The target is a FixH family protein from Myxococcales, possibly a single domain of it. Its binding site consists mostly of β-strands and adjoining loops, and the binder is a 90-residue miniprotein.

Target sequence: MASHRLPSLACTLPLAFAAALGLGCDGNGEDDAMDAGSDDGLRMCDQETRADDFAVDLSKMGERYVTTIVDAMPAEPTRGDNTWTVRLTDGSGAPVEGIAIDVKPWMPDHGHGTSVEEQVTEMGDGEYMFTPLNLHMAGYWEITLELTDAAGELDTVMFAVCVD

Starting binder: MSEEMLIEIIVRYIVFKLRKDPELLRAVRKGGGELTLIIIIEKDEDGKIEIRYKYEGSDEEYVVEAKDYEEFQKKMFKILDEFMEKVKKQ

Folding the sequences together gives this model.
Amino acid sequence: MASHRLPSLACTLPLAFAAALGLGCDGNGEDDAMDAGSDDGLRMCDQETRADDFAVDLSKMGERYVTTIVDAMPAEPTRGDNTWTVRLTDGSGAPVEGIAIDVKPWMPDHGHGTSVEEQVTEMGDGEYMFTPLNLHMAGYWEITLELTDAAGELDTVMFAVCVD
Amino acid sequence: MSEEMLIEIIVRYIVFKLRKDPELLRAVRKGGGELTLIIIIEKDEDGKIEIRYKYEGSDEEYVVEAKDYEEFQKKMFKILDEFMEKVKKQ
Repeated sequence: MASHRLPSLACTLPLAFAAALGLGCDGNGEDDAMDAGSDDGLRMCDQETRADDFAVDLSKMGERYVTTIVDAMPAEPTRGDNTWTVRLTDGSGAPVEGIAIDVKPWMPDHGHGTSVEEQVTEMGDGEYMFTPLNLHMAGYWEITLELTDAAGELDTVMFAVCVD
Repeated sequence: MSEEMLIEIIVRYIVFKLRKDPELLRAVRKGGGELTLIIIIEKDEDGKIEIRYKYEGSDEEYVVEAKDYEEFQKKMFKILDEFMEKVKKQ
């Protein structure tokens, strides 16, 4: 038995509602705390007019489905990794299950996306989570969701965000 | 799959269940707003994933296996569902 694997995740998670949960249970003793926050009040995105007013309950209507943001961590999109949960509903408001989602982040001003591929997880009740949504460069991003049903029919929506 | 991504999946699934299940939310509040489940996840050289988990206060450890990440997610959510049902019955 030459393979000796360290446990990758052993954590007690205290859950407080209205979560200001910073997960501080990594055991490596090193903190990747990049305090890269803008502290002078001048932000690149303050002048951006193309971005959506991103928040929980933001919705986009496609040809067949309405896609609604129901959870986001962090609550405002950030440069780096984001986790979004969306809910898909049909024209009657019923949850839509079994959709294959392809998430395509793109920066039109720079002509590129991200090389980090997200994992899409179907949680039930028409909800789908994607993580990590990697927005590695500051600026304006178009996040296109390609929604493919079991019959192979395609629908699309796009969420526009700007990250500092 | 990074360790951070696995943690995020687990946490976001629990948040999803709390949003959908008022009885679960009440049970968590009755218990002081804290949930404890010990989970160890290991991946071998062939990509097979092993999930070991243990409830707080129990000596008994449970083990399940998954052949890939798709099976892992299904089994992890089942483990979390069972845990949350136990919380509701306390």

All structures and binding effects here are computed, and none has been tested experimentally. Each design mutates the incumbent, the best binder so far. Residues belong to the binder unless marked as the target's.

## Design 1: M5S

Q: Met5, in the first helix, packs against target Gln119, Thr131 and Pro132. Is M5S predicted to favour binding or disfavour it?

A: It strongly favours it, and becomes the incumbent. Ser5 only grazes target Thr131 and Pro132. The binder shifts, bringing Arg12 against target Met73 while Phe16 leaves target Asp125. A smaller side chain may let the helix settle better.

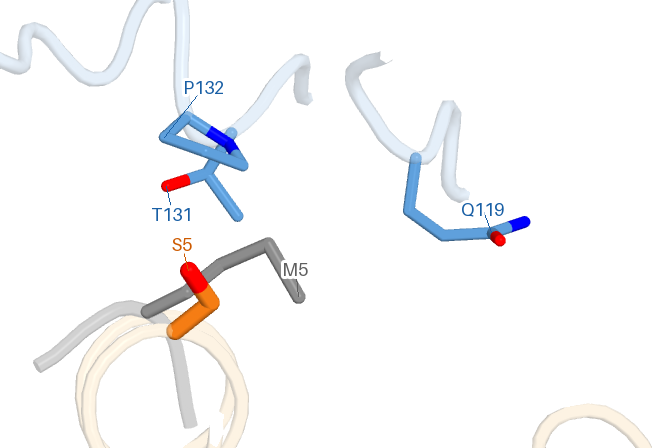
M5S beside target Gln119, Thr131 and Pro132, with the old side chain gray, the new orange and target residues blue. These views use one predicted model apiece and draw its polar contacts as dashes; a bond that most other predictions lack is treated as absent in the text.

## Design 2: I14M

Q: Ile14, in the same helix, brushes target Leu13 and Leu15. Does I14M outperform the incumbent in the model?

A: No, it underperforms. The pose moves, and Met14 brushes only target Leu13. Branched isoleucine may fit more snugly than flexible methionine.

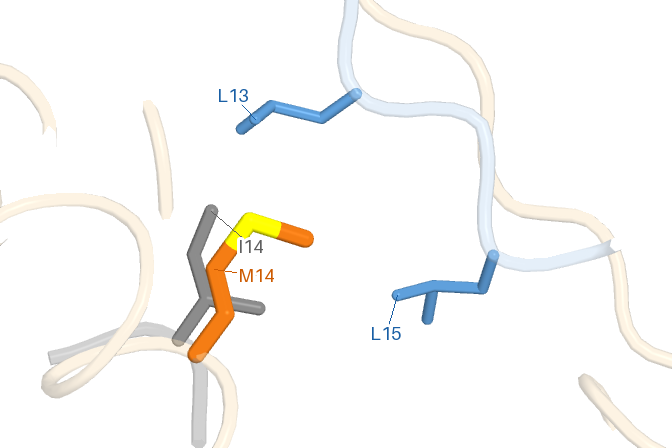
I14M with target Leu13 and Leu15.

## Design 3: R12M

Q: Arg12 forms a salt bridge with target Asp71 and packs against target Met73, Thr83 and Met129. Is R12M expected to hurt binding?

A: Yes, badly. The model cannot place this binder reliably, plausibly because the acidic target Asp71 loses its partner and nothing replaces it.

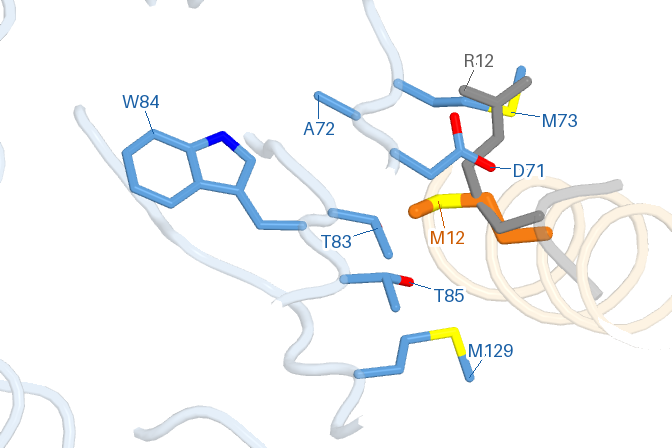
R12M with target Asp71, Met73, Thr83, Met129 and their neighbours.

## Design 4: G33I

Q: Gly33, in a loop, lightly contacts target Leu15 and Ala16. Is G33I a stronger predicted binder than the incumbent?

A: No, weaker. Ile33 does pack against target Leu15, so the contacts do not explain the loss. The loop may need glycine's backbone freedom.

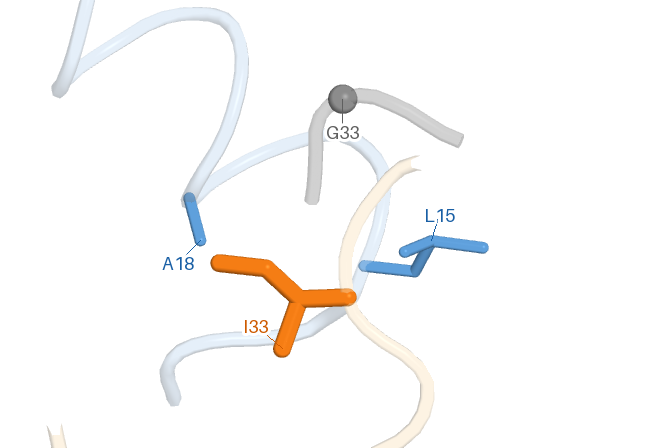
G33I with target Leu15 and Ala18, the old binder overlaid on the new pose.

## Design 5: V15R

Q: Val15, in the first helix, makes only faint contacts, including one with target Asp71. Would the model prefer V15R to the incumbent?

A: No, it much prefers the incumbent. No dependable binding mode emerges. With Arg12 one turn away and already paired with target Asp71, another arginine may crowd or repel it.

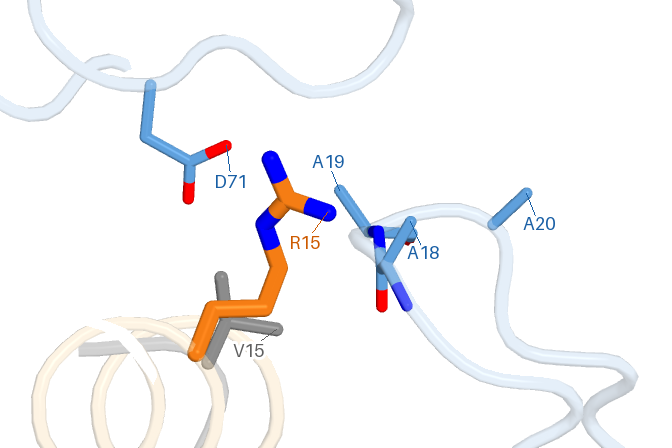
V15R overlaid on the earlier pose, near target Ala18, Ala19, Ala20 and Asp71.

## Design 6: K20N

Q: Lys20 forms salt bridges with target Asp125 and Glu127, but lies near the like-charged target Arg87. Going by the prediction, would I regret K20N?

A: Probably, since computed binding gets far worse and the pose becomes uncertain. The two salt bridges, which neutral asparagine cannot make, seem to outweigh any repulsion.

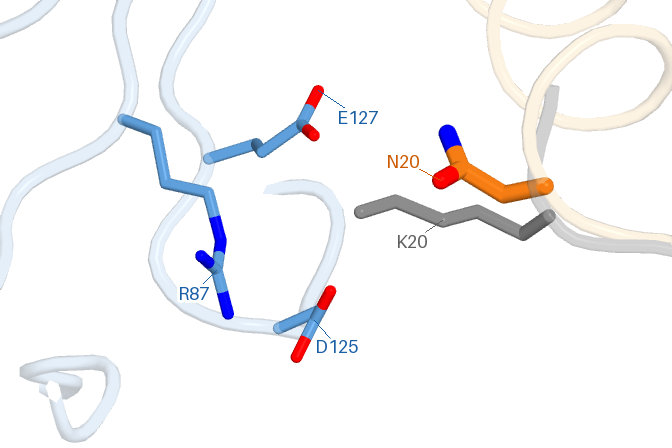
K20N overlaid on the earlier pose, near target Arg87, Asp125 and Glu127.

## Design 7: E8T

Q: Glu8, in the first helix, rests against target Thr83. Does E8T favour or disfavour modelled binding?

A: It disfavours it. Thr8 keeps that contact, but the binder shifts and Ile40 loses target Ala10. Threonine's shorter reach or poorer fit to a helix could be responsible.

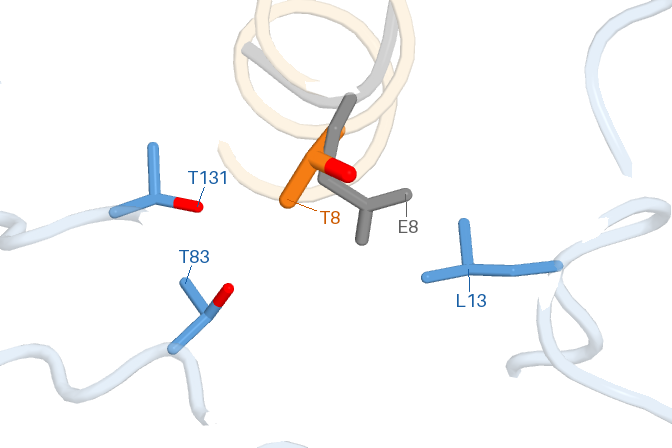
E8T with target Leu13, Thr83 and Thr131, the old binder overlaid on the new pose.

## Design 8: R19Y

Q: Arg19, in the first helix, forms a salt bridge with target Glu127. Is R19Y predicted to outperform the incumbent?

A: No, it falls far behind, with no trustworthy pose. Tyrosine is bulky and uncharged, which probably suits this acidic patch poorly.

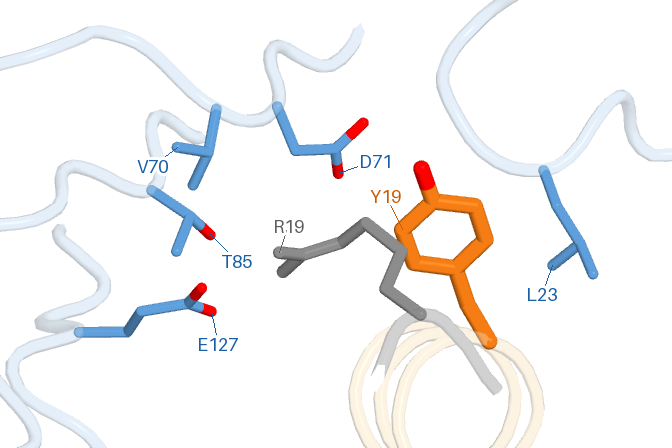
R19Y with target Val70, Asp71, Thr85 and Glu127.

## Design 9: F77L

Q: Phe77, in the third helix, packs against target Thr121. Should I expect F77L to hurt binding?

A: Yes, predicted binding suffers severely, and the binder's placement is uncertain. One contact hardly explains so large a loss, so the ring may also support the binder's own fold.

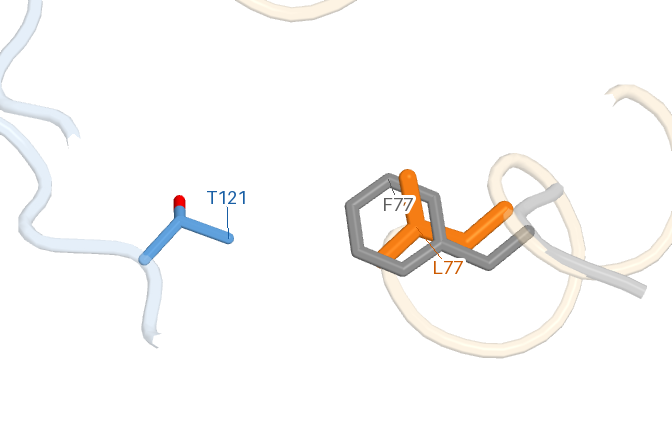
F77L overlaid on the earlier pose, near target Thr121.

## Design 10: I9V

Q: Ile9, in the first helix, lies against target Met129 and Thr131. Is I9V computed to bind more strongly than the incumbent?

A: Yes, and it joins M5S in the incumbent. Val9 packs only against target Met129, while Glu8 gains target Met73. As at position 5, less bulk may help seat the helix.

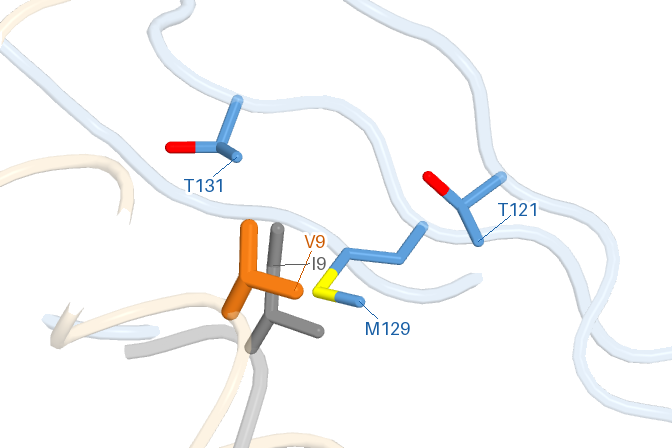
I9V with target Thr121, Met129 and Thr131.

## Design 11: R12M/V15R

Q: Arg12 still pairs with target Asp71 and packs against target Met73, Thr83 and Met129. Val15 grazes target Phe17 and Asp71. Would the model prefer R12M/V15R to the incumbent?

A: Yes, it is predicted to bind better, and both mutations are kept. In a shifted pose, Arg15 takes over the salt bridge to target Asp71, joined by Arg19. Met12 spreads across target Asp71, Ala72, Met73, Thr83, Trp84, Thr85 and Met129. Glu8 gains a hydrogen bond to target Thr83, and Val11 reaches target Met73.

Each mutation alone was very damaging, albeit before I9V. Together they appear to divide the work: position 15 supplies the charge, freeing position 12 for nonpolar packing.

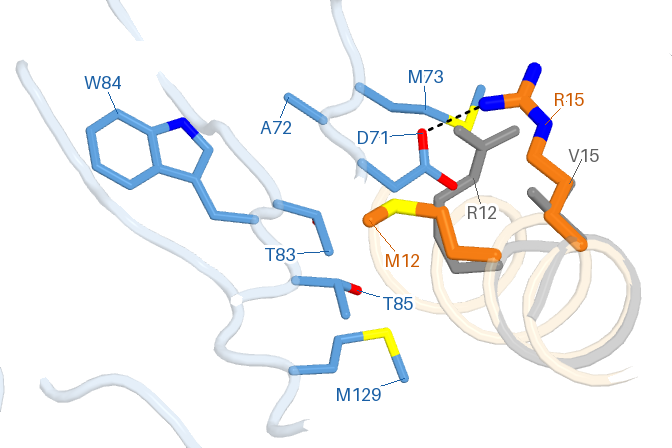
R12M/V15R with target Asp71, Met73, Thr83, Met129 and their neighbours.

## Design 12: Y69T

Q: Tyr69, in the third helix, packs against target Gln119 and hydrogen-bonds to target Thr121. Would the prediction make me regret Y69T?

A: Probably, as modelled binding worsens. Thr69 merely skims target Gln119, and Met1 loses that residue as the pose moves. Gln73 trades packing against target Thr121 for a hydrogen bond, apparently too little to replace tyrosine's reach and ring.

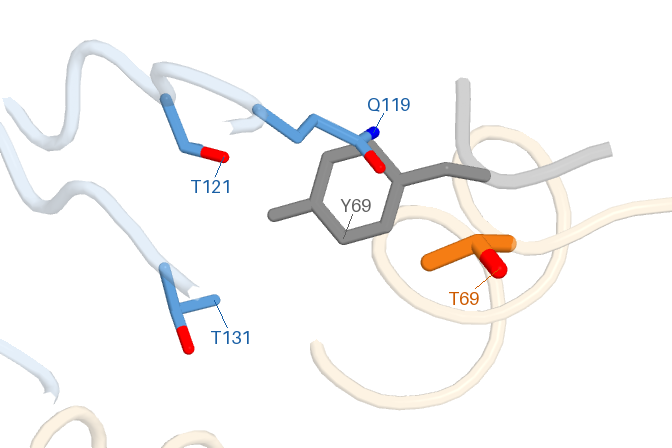
Y69T with target Gln119, Thr121 and Thr131.

## Design 13: R19K

Q: Arg19 now bridges both target Asp71 and Glu127. Is R19K expected to favour or disfavour binding?

A: It disfavours it. Lys19 pairs only with target Glu127, and Lys20 loses packing there, although the shifted binder gains contacts along target Leu9 to Cys11. Charge alone seems insufficient: arginine's broad tip can span two acids.

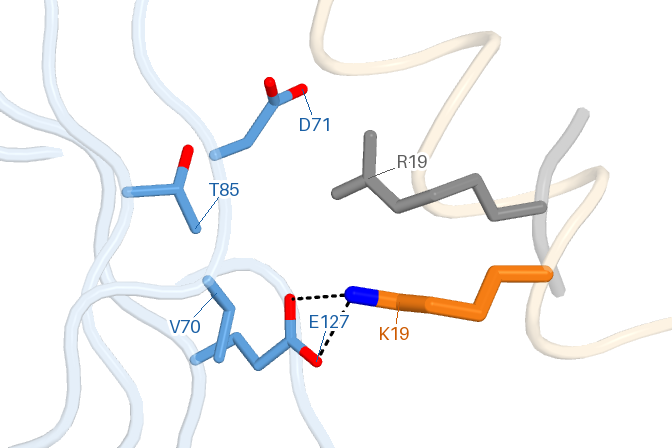
R19K with target Val70, Asp71, Thr85 and Glu127.

## Design 14: L37R

Q: Leu37, in the first strand, makes a backbone hydrogen bond with target Cys11. Does L37R outperform the incumbent in the model?

A: No, it is about on par, so Leu37 stays. Arg37 loses that bond and just brushes target Thr12. The pose shifts Ile14 and Leu35 onto target Leu15, which may compensate.

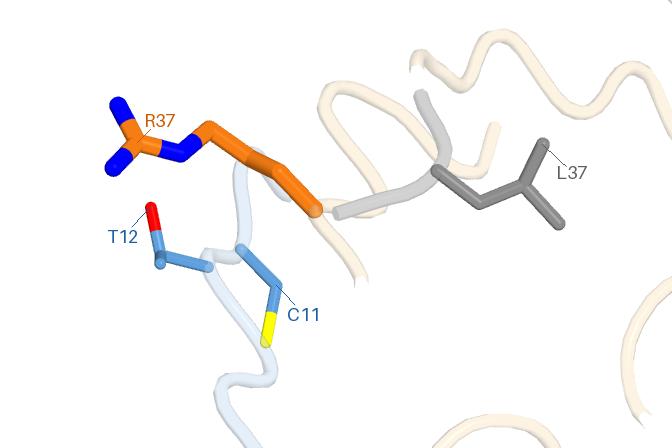
L37R with target Cys11 and Thr12.

## Design 15: Q73V

Q: Gln73, in the third helix, packs against target Thr121. Is Q73V predicted to hurt binding?

A: No, it helps, and enters the incumbent. Val73 keeps the contact, perhaps suiting threonine's methyl group better. The pose also shifts, adding packing of Glu3, Ile7 and Thr36 against target Leu9, Cys11 and Pro14, respectively, so the benefit may be partly indirect.

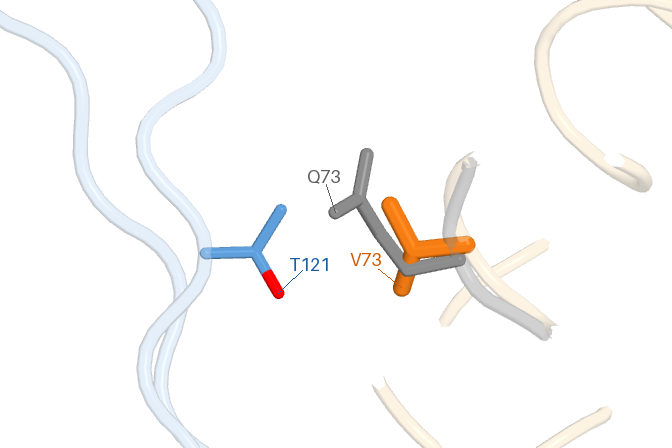
Q73V with target Thr121, the old binder overlaid on the new pose.

## Design 16: S2T/E42K

Q: Ser2, in a loop, grazes target Asp81, and Glu42, in the first strand, packs against target Ser8. Is S2T/E42K a stronger predicted binder than the incumbent?

A: No, weaker. Thr2 has no stable target contact, and Lys42 hardly reaches target Ser8. Thr36 and Val73 lose their packing, and Leu37 loses a backbone bond to target Leu13. Strand pairing may be loosened, but neither mutation can be singled out.

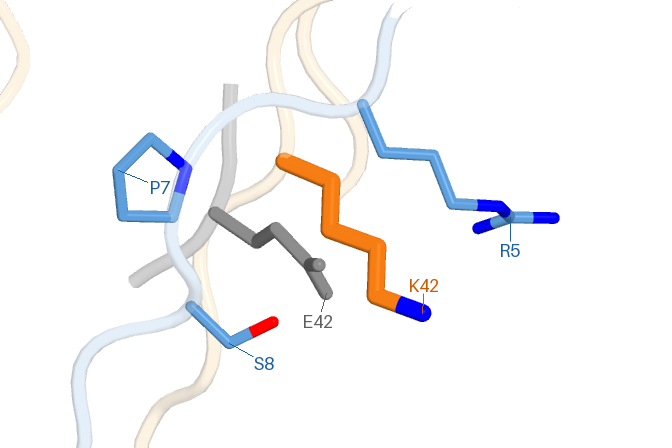
E42K with target Arg5, Pro7 and Ser8.

## What the target wants

The best is design 15, carrying M5S/I9V/R12M/V15R/Q73V, and is predicted to bind far better than the start.

Final binder: MSEESLIEVIVMYIRFKLRKDPELLRAVRKGGGELTLIIIIEKDEDGKIEIRYKYEGSDEEYVVEAKDYEEFVKKMFKILDEFMEKVKKQ

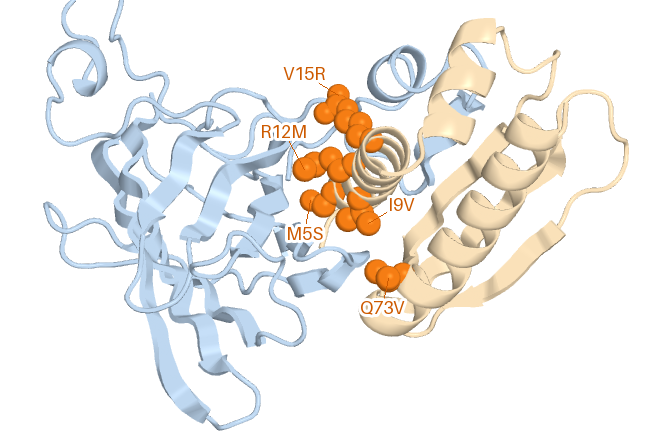
The final complex, target pale blue and binder pale orange, with side chains that differ from the start as orange spheres.

The predictions favour a first helix with compact residues at 5 and 9, followed by nonpolar packing and then positive charge. Met12 covers the patch around target Met73 and Met129, provided Arg15 serves target Asp71. Arg19 spans target Asp71 and Glu127, while Lys20 pairs with target Asp125 and Glu127.

Around target Thr121, they favour aromatic Tyr69 and Phe77 flanking a small, nonpolar Val73. Binder residues 37, 39 and 41 add backbone hydrogen bonds to target Leu13, Cys11 and Leu9, respectively.

The model argues against removing the charge at 19 or 20, placing arginines at both 12 and 15 or at neither, and shrinking the aromatics at 69 and 77. It also prefers Glu8, Ile14 and Gly33 to the replacements tried.